# Mutating a minibinder against a hemerythrin-like domain-containing protein

The target is a hemerythrin-like domain-containing protein from Gammaproteobacteria.

Target sequence: MLQSLQQDHQNIAKLLKVLEQKLAHIRNEKAVKYKLIAHIISYMQEYADRYHHPKEDLIYDYYVKYRVVEDDLSNQLKKQHENLMAMTDELSDILDIILLDAVVPLDQFSDKLEAFINAQWEHLNYEEDVVFPALKRHLTADDWRAIEQSWQHGNYEDPLFGHRVHEQYKALSERIKLSQPQEEE

Starting binder: QNIDDDDDDDDDSDDARLQRRIRLLKAKIAAVADVLRQNGGQLSPWERRRLIAKYRRYRDFLRYYEARQ

Co-folded model of the target and the binder:
Amino acid sequence: MLQSLQQDHQNIAKLLKVLEQKLAHIRNEKAVKYKLIAHIISYMQEYADRYHHPKEDLIYDYYVKYRVVEDDLSNQLKKQHENLMAMTDELSDILDIILLDAVVPLDQFSDKLEAFINAQWEHLNYEEDVVFPALKRHLTADDWRAIEQSWQHGNYEDPLFGHRVHEQYKALSERIKLSQPQEEE
Amino acid sequence: QNIDDDDDDDDDSDDARLQRRIRLLKAKIAAVADVLRQNGGQLSPWERRRLIAKYRRYRDFLRYYEARQ
């Protein structure tokens, strides 16, 4: 369970790096293909917010309830997930309007995109550097079995990085593969 | 490289583009409203709040564009 979450974090990090490149283009008044940004935000909404974060919340609730005296850690992490989801939803709605060829304050969009990128990095790094190491130390094999049995969303394959790339993400998947170094650079 | 963006803009008048934006936005608002009506009892409070926020953002943009007619 934890290994699949760490793979999700590596995949999200690839997308955040792409978003950083697009943010830099917007701020330097260079052309940007907003459909690409919209596909990344749709992935965050459809996989990260609806599958990845709920799985983490289940683990955090178990950890605080059965292994930790104080529960402020789970409340903090759930609040981070709720904030990320709200930021994702806001960006998705603004991108829908941009793609209707409507006039939108692009400086406000770029500020919201930057805040989203920074919040995602801060949350991801906190989980990888602090939270996941604590889970590895304190949860037993029986604990992980109990958590996995309580997970009710089933096996959901990643629509972008999984075996079968969903049609809407095929162009994004190809761009990610082309931007990855295969040899020393 | 970004050829598609410029070509689409040249083919439509400003008035035609505005009317298409209004129609599409009304359709998006209606779709959100339909989900809220048809799934109201099955939505979690969190899911309901997210759809209401989406509805409000789309309505704010719709009001903006209708004022420009």
């Amino acid at each position: 369970m934890l290994q699949s979450l760490q793979q999700d974090h590596q995949n999200i990090a690839k997308l955040l790096k792409v978003l950083e490149q697009k943010l830099a283009h917007i701020r330097n008044e260079k052309a940007v293909k907003y459909k690409l940004i919209a596909h990344i935000i749709s992935y965050m909404q459809e996989y990260a917010d609806r599958y990845h974060h709920p799985k983490e919340d289940l683990i955090y609730d178990y950890y605080v309830k059965y292994r930790v005296v104080e529960d402020d850690l789970s409340n903090q992490l759930k609040k981070q997930h709720e904030n990320l989801m709200a930021m994702t939803d806001e960006l998705s709605d603004i991108l829908d309007i941009i793609l209707l060829d409507a006039v939108v304050p692009l400086d406000q969009f770029s500020d919201k995109l930057e805040a989203f990128i920074n919040a995602q990095w801060e949350h991801l790094n906190y989980e990888e550097d602090v939270v996941f190491p604590a889970l590895k130390r304190h949860l037993t094999a029986d604990d992980w079995r109990a958590i996995e049995q309580s997970w009710q969303h089933g096996n959901y394959e990643d629509p972008l990085f999984g075996h079968r790339v969903h049609e809407q993400y095929k162009a994004l998947s190809e761009r990610i593969k082309l931007s990855q170094p295969q040899e020393e650079e | 490289q970004n050829i598609d963006d410029d070509d689409d803009d040249d083919d439509d008048s400003d008035d035609a583009r505005l009317q298409r934006r209004i129609r599409l936005l009304k359709a998006k608002i209606a779709a959100v409203a339909d989900v809220l009506r048809q799934n109201g009892g099955q939505l979690s409070p969190w899911e309901r709040r997210r759809l209401i926020a989406k509805y409000r953002r789309y309505r704010d943009f719709l009001r903006y564009y209708e004022a420009r007619q």

All structures and binding outcomes here are computed rather than measured, so experiments might show something different.

## Round 1: N2→Y

Benchmarked against the starting design, N2→Y ranks about equally for predicted binding. Neither side chain makes lasting contact with the target from this spot in the binder's N-terminal loop. The starting design remains the incumbent, the best so far, on which new mutations are made.

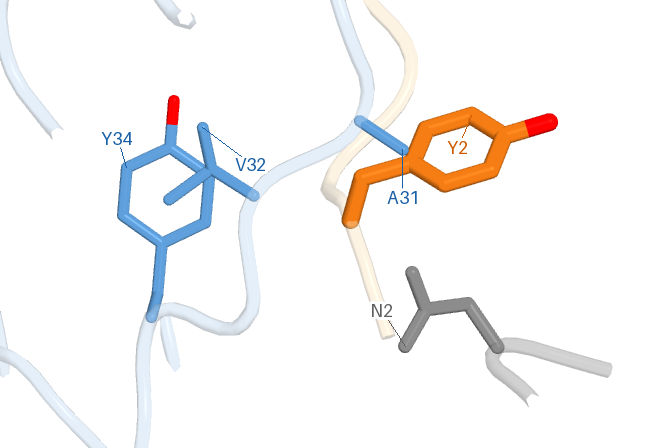
N2→Y near target A31, V32 and Y34, with the old binder overlaid on the new pose (old side chain gray, new orange, target blue). Here and below, any dashes link polar atoms that lie close in one sampled model; some don't hold up in repeat predictions, and the text doesn't count them.

## Round 2: R50→K/Y58→N/F61→I

R50→K/Y58→N/F61→I: a worse binder, by prediction. In the incumbent's helix 2, R50 forms a salt bridge with target D89, Y58 hydrogen-bonds to target D96, and both Y58 and F61 rest against target I97. The variant cannot be placed reliably. Lysine keeps the charge, so losing the rings is a plausible but unproven cause.

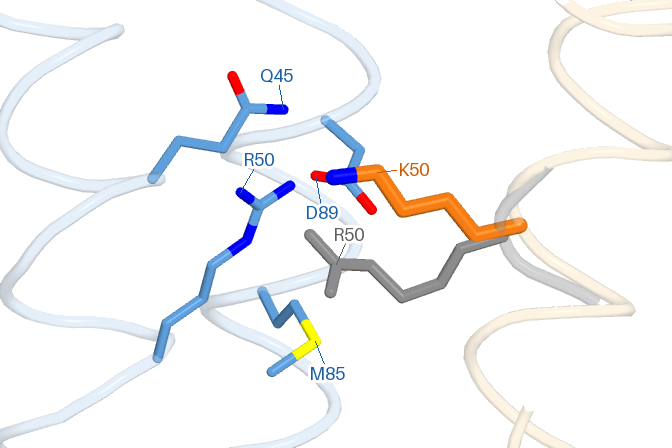
Binder R50→K, overlaid on the earlier pose, near target Q45, M85 and D89.

## Round 3: W46→R/Y58→N/F61→E/Y65→F

When binding is modelled for W46→R/Y58→N/F61→E/Y65→F, the result is a loss relative to the incumbent. The original residues touch target M85, I97 and A102, and no dependable pose emerges without them. Putting charges against this nonpolar surface may be costly, though no single mutation can be blamed.

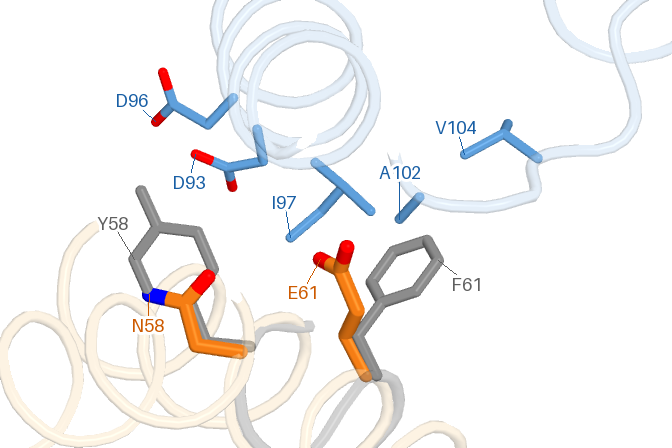
Y58→N/F61→E, overlaid on the earlier pose, near target D93, D96, I97, A102 and V104.

## Round 4: D9→N/Y58→A

Variant D9→N/Y58→A is predicted to be affinity-preserving, and the incumbent stays. Binder position 9 remains unengaged, while alanine gives up the tyrosine's contacts with target D93, D96 and I97. The binder shifts and its K28 gains a salt bridge with target D93, which may compensate.

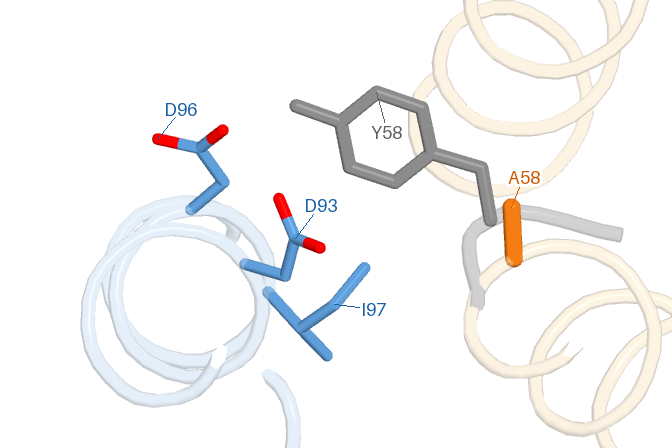
Y58→A beside target D93, D96 and I97.

## Round 5: R21→W

Against the target, the R21→W form is predicted to perform better than the incumbent, and replaces it. This helix 1 position keeps its hydrogen bond to the backbone of target D101, loses the salt bridge there, and trades contact with target L100 for V103. A broad ring apparently suits this target loop better than a charge, even though binder Y65 loses touch with target A102.

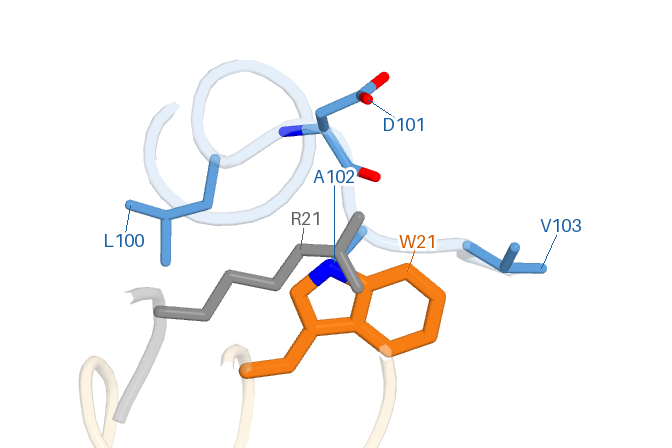
R21→W beside target L100, D101, A102 and V103.

## Round 6: W21→R/F61→V

Basically, W21→R/F61→V pushes predicted binding sharply downward, leaving the pose uncertain. It undoes the previous gain and shrinks binder F61, which lies against target I94, I97 and V104. Valine is probably too short to cover that hydrophobic patch.

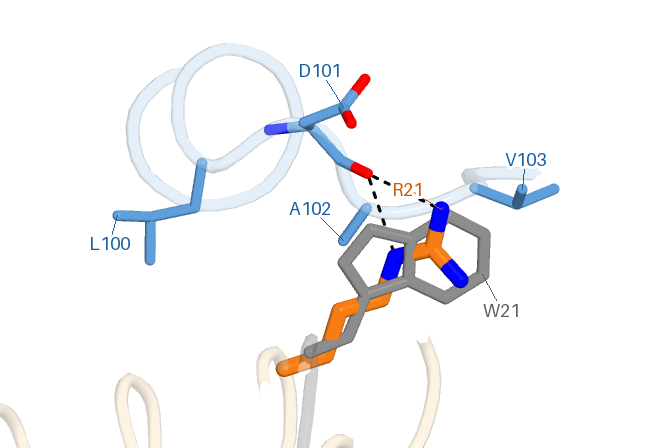
W21→R beside target L100, D101, A102 and V103.

## Round 7: L24→G/Y64→M

Benchmarked against the incumbent, L24→G/Y64→M ranks higher for predicted binding and is carried forward. Glycine in helix 1 gives up contact with target L100, and position 64 in helix 2 grazes target V103 instead of P105. The benefit may be indirect, since binder Y65 now settles against target I97 and A102.

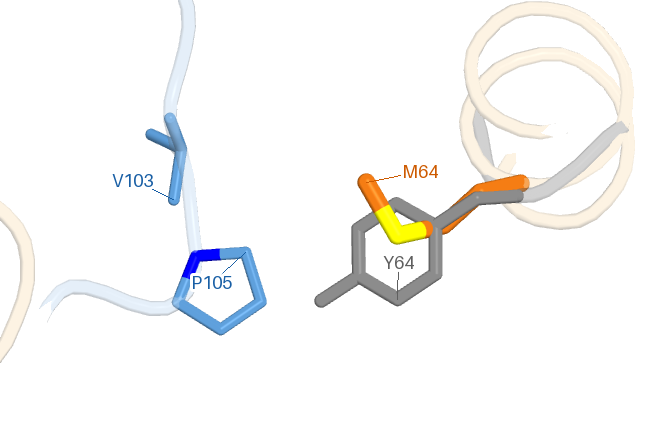
Y64→M beside target V103 and P105.

## Round 8: D5→N/Y58→W

D5→N/Y58→W: a weaker binder in the model. Binder position 5 has no lasting contact either way. Tryptophan still lies against target D93 and I97, but hydrogen-bonds to the D93 backbone in place of tyrosine's bond to D96. The larger ring may fit this helical surface less well.

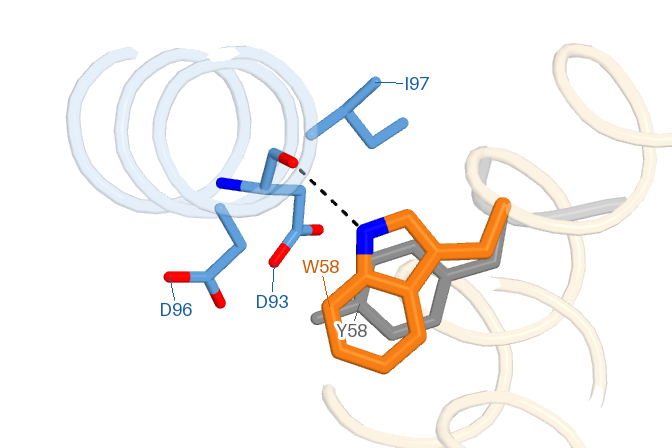
Y58→W beside target D93, D96 and I97.

## Round 9: D9→F/W46→L

For D9→F/W46→L, computed binding shows a gain over the incumbent, and both mutations are kept. Binder F9 finds no stable partner, and L46 only brushes target M85, where tryptophan sat more snugly. The contacts do not explain the gain.

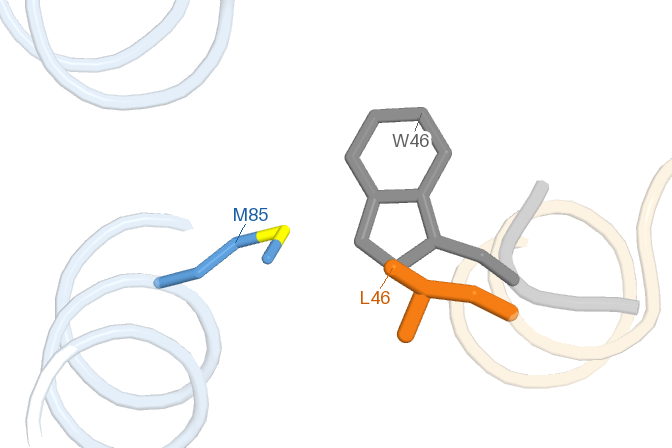
W46→L beside target M85.

## Round 10: N2→Y/K28→L/Y58→W

Variant N2→Y/K28→L/Y58→W is predicted to be strongly affinity-lowering, with no trustworthy pose. In the incumbent, N2 grazes target K33, K28 leans on target L100, and Y58 bonds to target D96. Y58→W is a suspect because it also features in the round 8 loss, but it is not isolated.

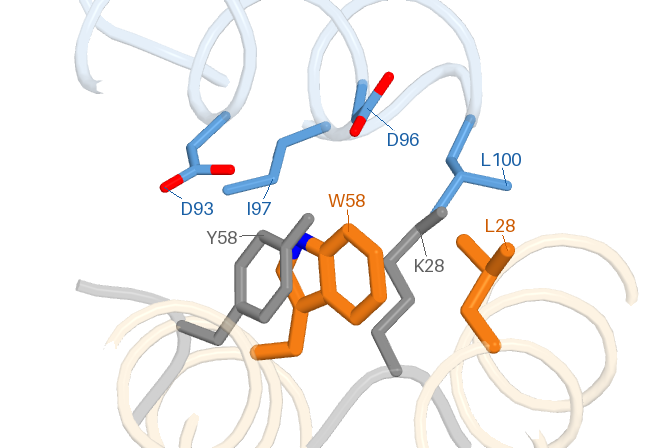
Y58→W/K28→L beside target D93, D96, I97 and L100.

## Round 11: N2→Y/D5→N/D8→N

Against the target, the N2→Y/D5→N/D8→N form performs better in the model and becomes the incumbent. The pose shifts and the binder's N-terminal loop joins the interface. Its Y2 lies along target V103, V104 and P105, while its N5 touches target Y34 and I98 and hydrogen-bonds to D101. Binder N8 stays free.

Binder Q1 also pairs backbones with target L106, and binder I3 meets target Y34 and I98. Removing negative charge may let the loop approach this acidic surface. Neither N2→Y nor D5→N accompanied a gain earlier, so the combination or the background probably matters.

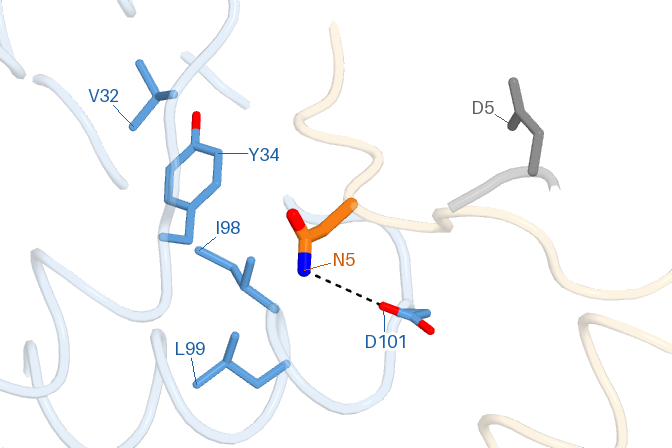
D5→N near target Y34, I98 and D101, with the old binder overlaid on the new pose.

## Round 12: K28→L/N39→K/Y58→W

Basically, K28→L/N39→K/Y58→W drives expected binding far downward, and the binder cannot be placed with confidence. Binder N39 has no lasting contact to lose. Suspicion therefore falls on the pair shared with round 10, at positions facing target L100 and D96.

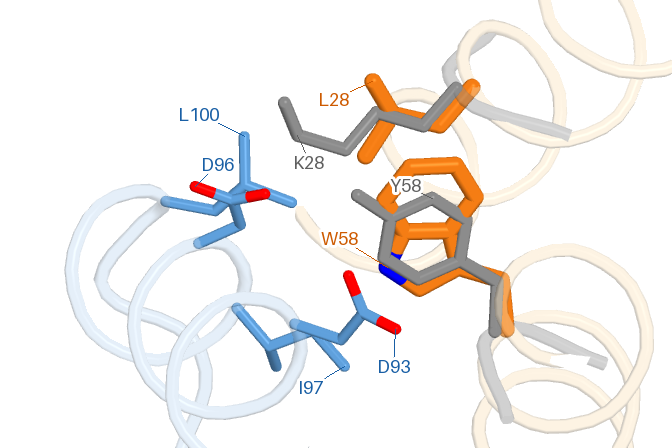
Y58→W/K28→L, overlaid on the earlier pose, near target D93, D96, I97 and L100.

## Round 13: Q1→K/N5→I/W21→K/Y65→M

Compared with the incumbent, Q1→K/N5→I/W21→K/Y65→M ranks far lower for predicted binding. The pose shifts, binder positions 1 and 5 disengage, and Y2 leaves target V103, V104 and P105. Binder K21 keeps the backbone bond to target D101 but loses A102 and V103, while binder M65 retains only target A102. Together, these losses probably loosen the hold on the target loop.

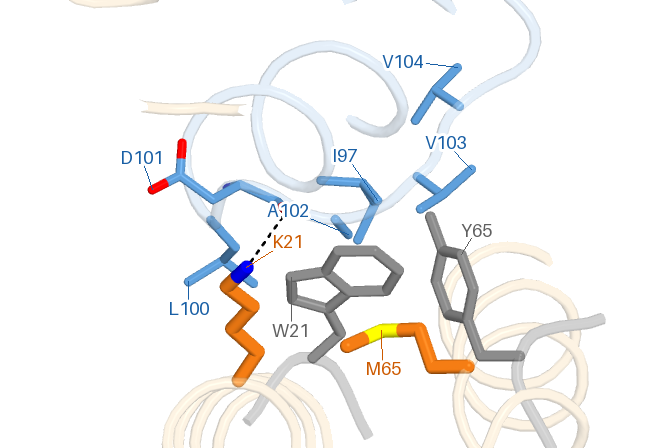
W21→K/Y65→M beside target I97 and L100 through V104.

## Round 14: D10→G/D11→G/L25→T/K28→L

D10→G/D11→G/L25→T/K28→L: a better predicted binder, and the new incumbent. The glycines remove negative charges without engaging the target. In helix 1, T25 only skims target I97 and L100, while L28 reaches target D96 as well as L100. Binder Y58 also nestles closer to target D96.

No single mutation earns the credit, but K28→L is evidently tolerated alongside Y58, which adds to the case against Y58→W.

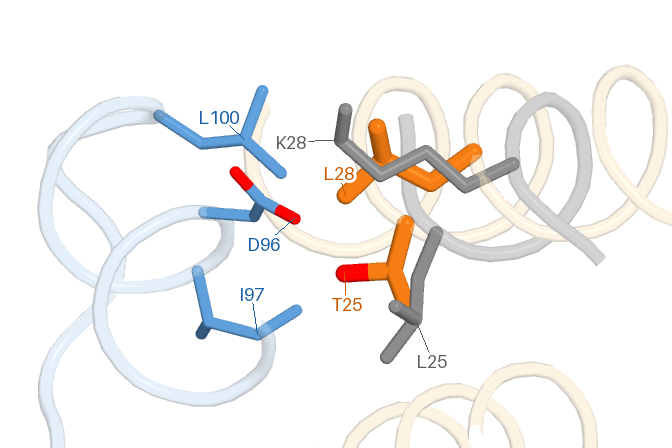
K28→L/L25→T beside target D96, I97 and L100.

## Round 15: D6→K/R17→Q/K54→Q/Y58→L

Modelling the binding of D6→K/R17→Q/K54→Q/Y58→L gives a large loss relative to the incumbent. Binder Q54 offers hydrogen bonds where lysine made salt bridges with target D93 and D96, and binder L58 touches only D93. In the shifted pose, binder K6 is disengaged, and N5 and W21 lose their bonds to target D101. New contacts, including binder Q17 on target P105, apparently cannot compensate.

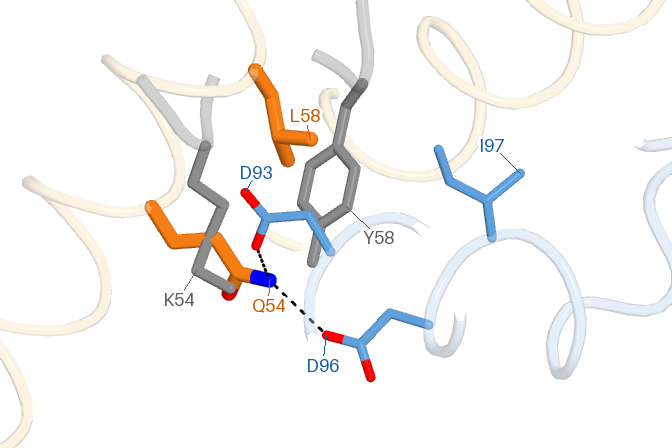
K54→Q/Y58→L beside target D93, D96 and I97.

## Round 16: R57→D/Y65→A

Variant R57→D/Y65→A is computed to be severely affinity-lowering and has no reliable pose. Binder R57 lies against target E90 and forms a salt bridge with D93, so aspartate there is probably repelled. Alanine removes the tyrosine that covers target I97 and A102 and bonds to the V103 backbone. Either mutation could dominate.

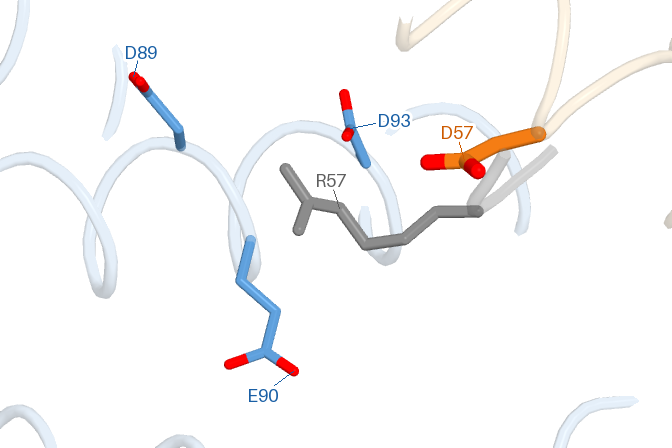
R57→D, overlaid on the earlier pose, near target D89, E90 and D93.

## Round 17: D4→S/K54→R/Y58→W

Against the target, the D4→S/K54→R/Y58→W form is expected to perform far worse than the incumbent. Binder S4 exchanges contact with target V103 for glancing ones, and binder Y65 leaves target I97. Binder R54 and W58 both bond to target D93 but no longer to D96, suggesting that similar side chains miss a useful polar anchor.

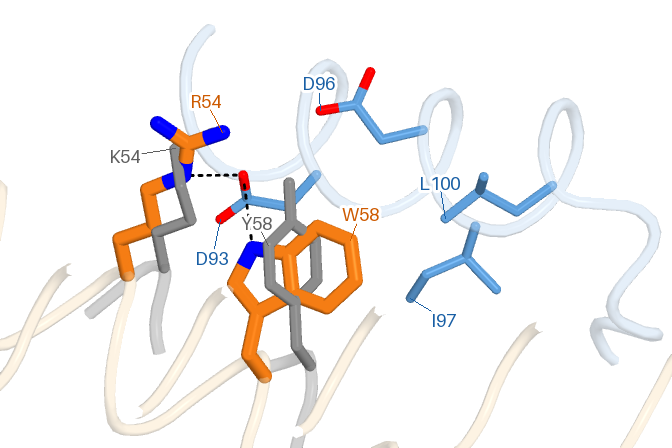
Y58→W/K54→R beside target D93, D96, I97 and L100.

## The final design

The round 14 incumbent is the overall best, with far better predicted binding than the start. It carries N2→Y/D5→N/D8→N/D9→F/D10→G/D11→G/R21→W/L24→G/L25→T/K28→L/W46→L/Y64→M.

Final sequence: QYIDNDDNFGGDSDDARLQRWIRGTKALIAAVADVLRQNGGQLSPLERRRLIAKYRRYRDFLRMYEARQ

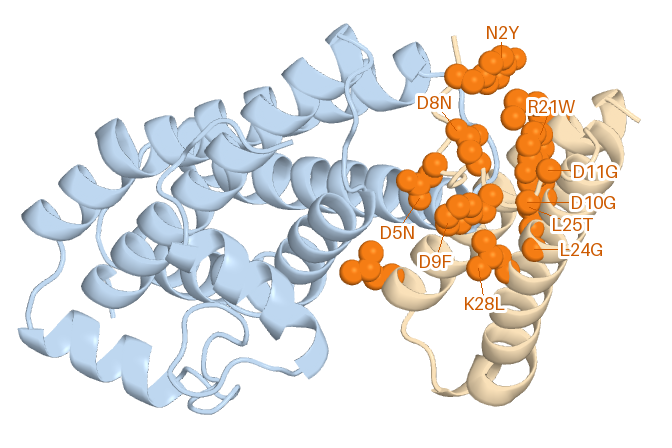
The final complex, with the target pale blue, the binder pale orange and side chains that differ from the start as orange spheres.

## What this target wants

Along the target's acidic helix, the predictions favor positive partners: binder R50 for target D89, K54 for D93 and D96, and R57 for D93. The hydrophobic surface around target I97 suits aromatic rings at binder positions 58, 61 and 65, with leucine at 28 accommodated against target L100. Tyrosine at 58 also bonds to target D96, although an early alanine variant holds level in a shifted pose.

For the target loop from D101 to P105, the predictions favor tryptophan at binder position 21 and a less acidic N-terminal loop, with aromatic Y2, hydrophobic I3 and neutral, hydrogen-bonding N5.

They disfavor variants that put tryptophan at binder position 58, shrink F61 or Y65, replace K54 or make position 57 acidic. Each of these warnings is inferred from mutations made in combination.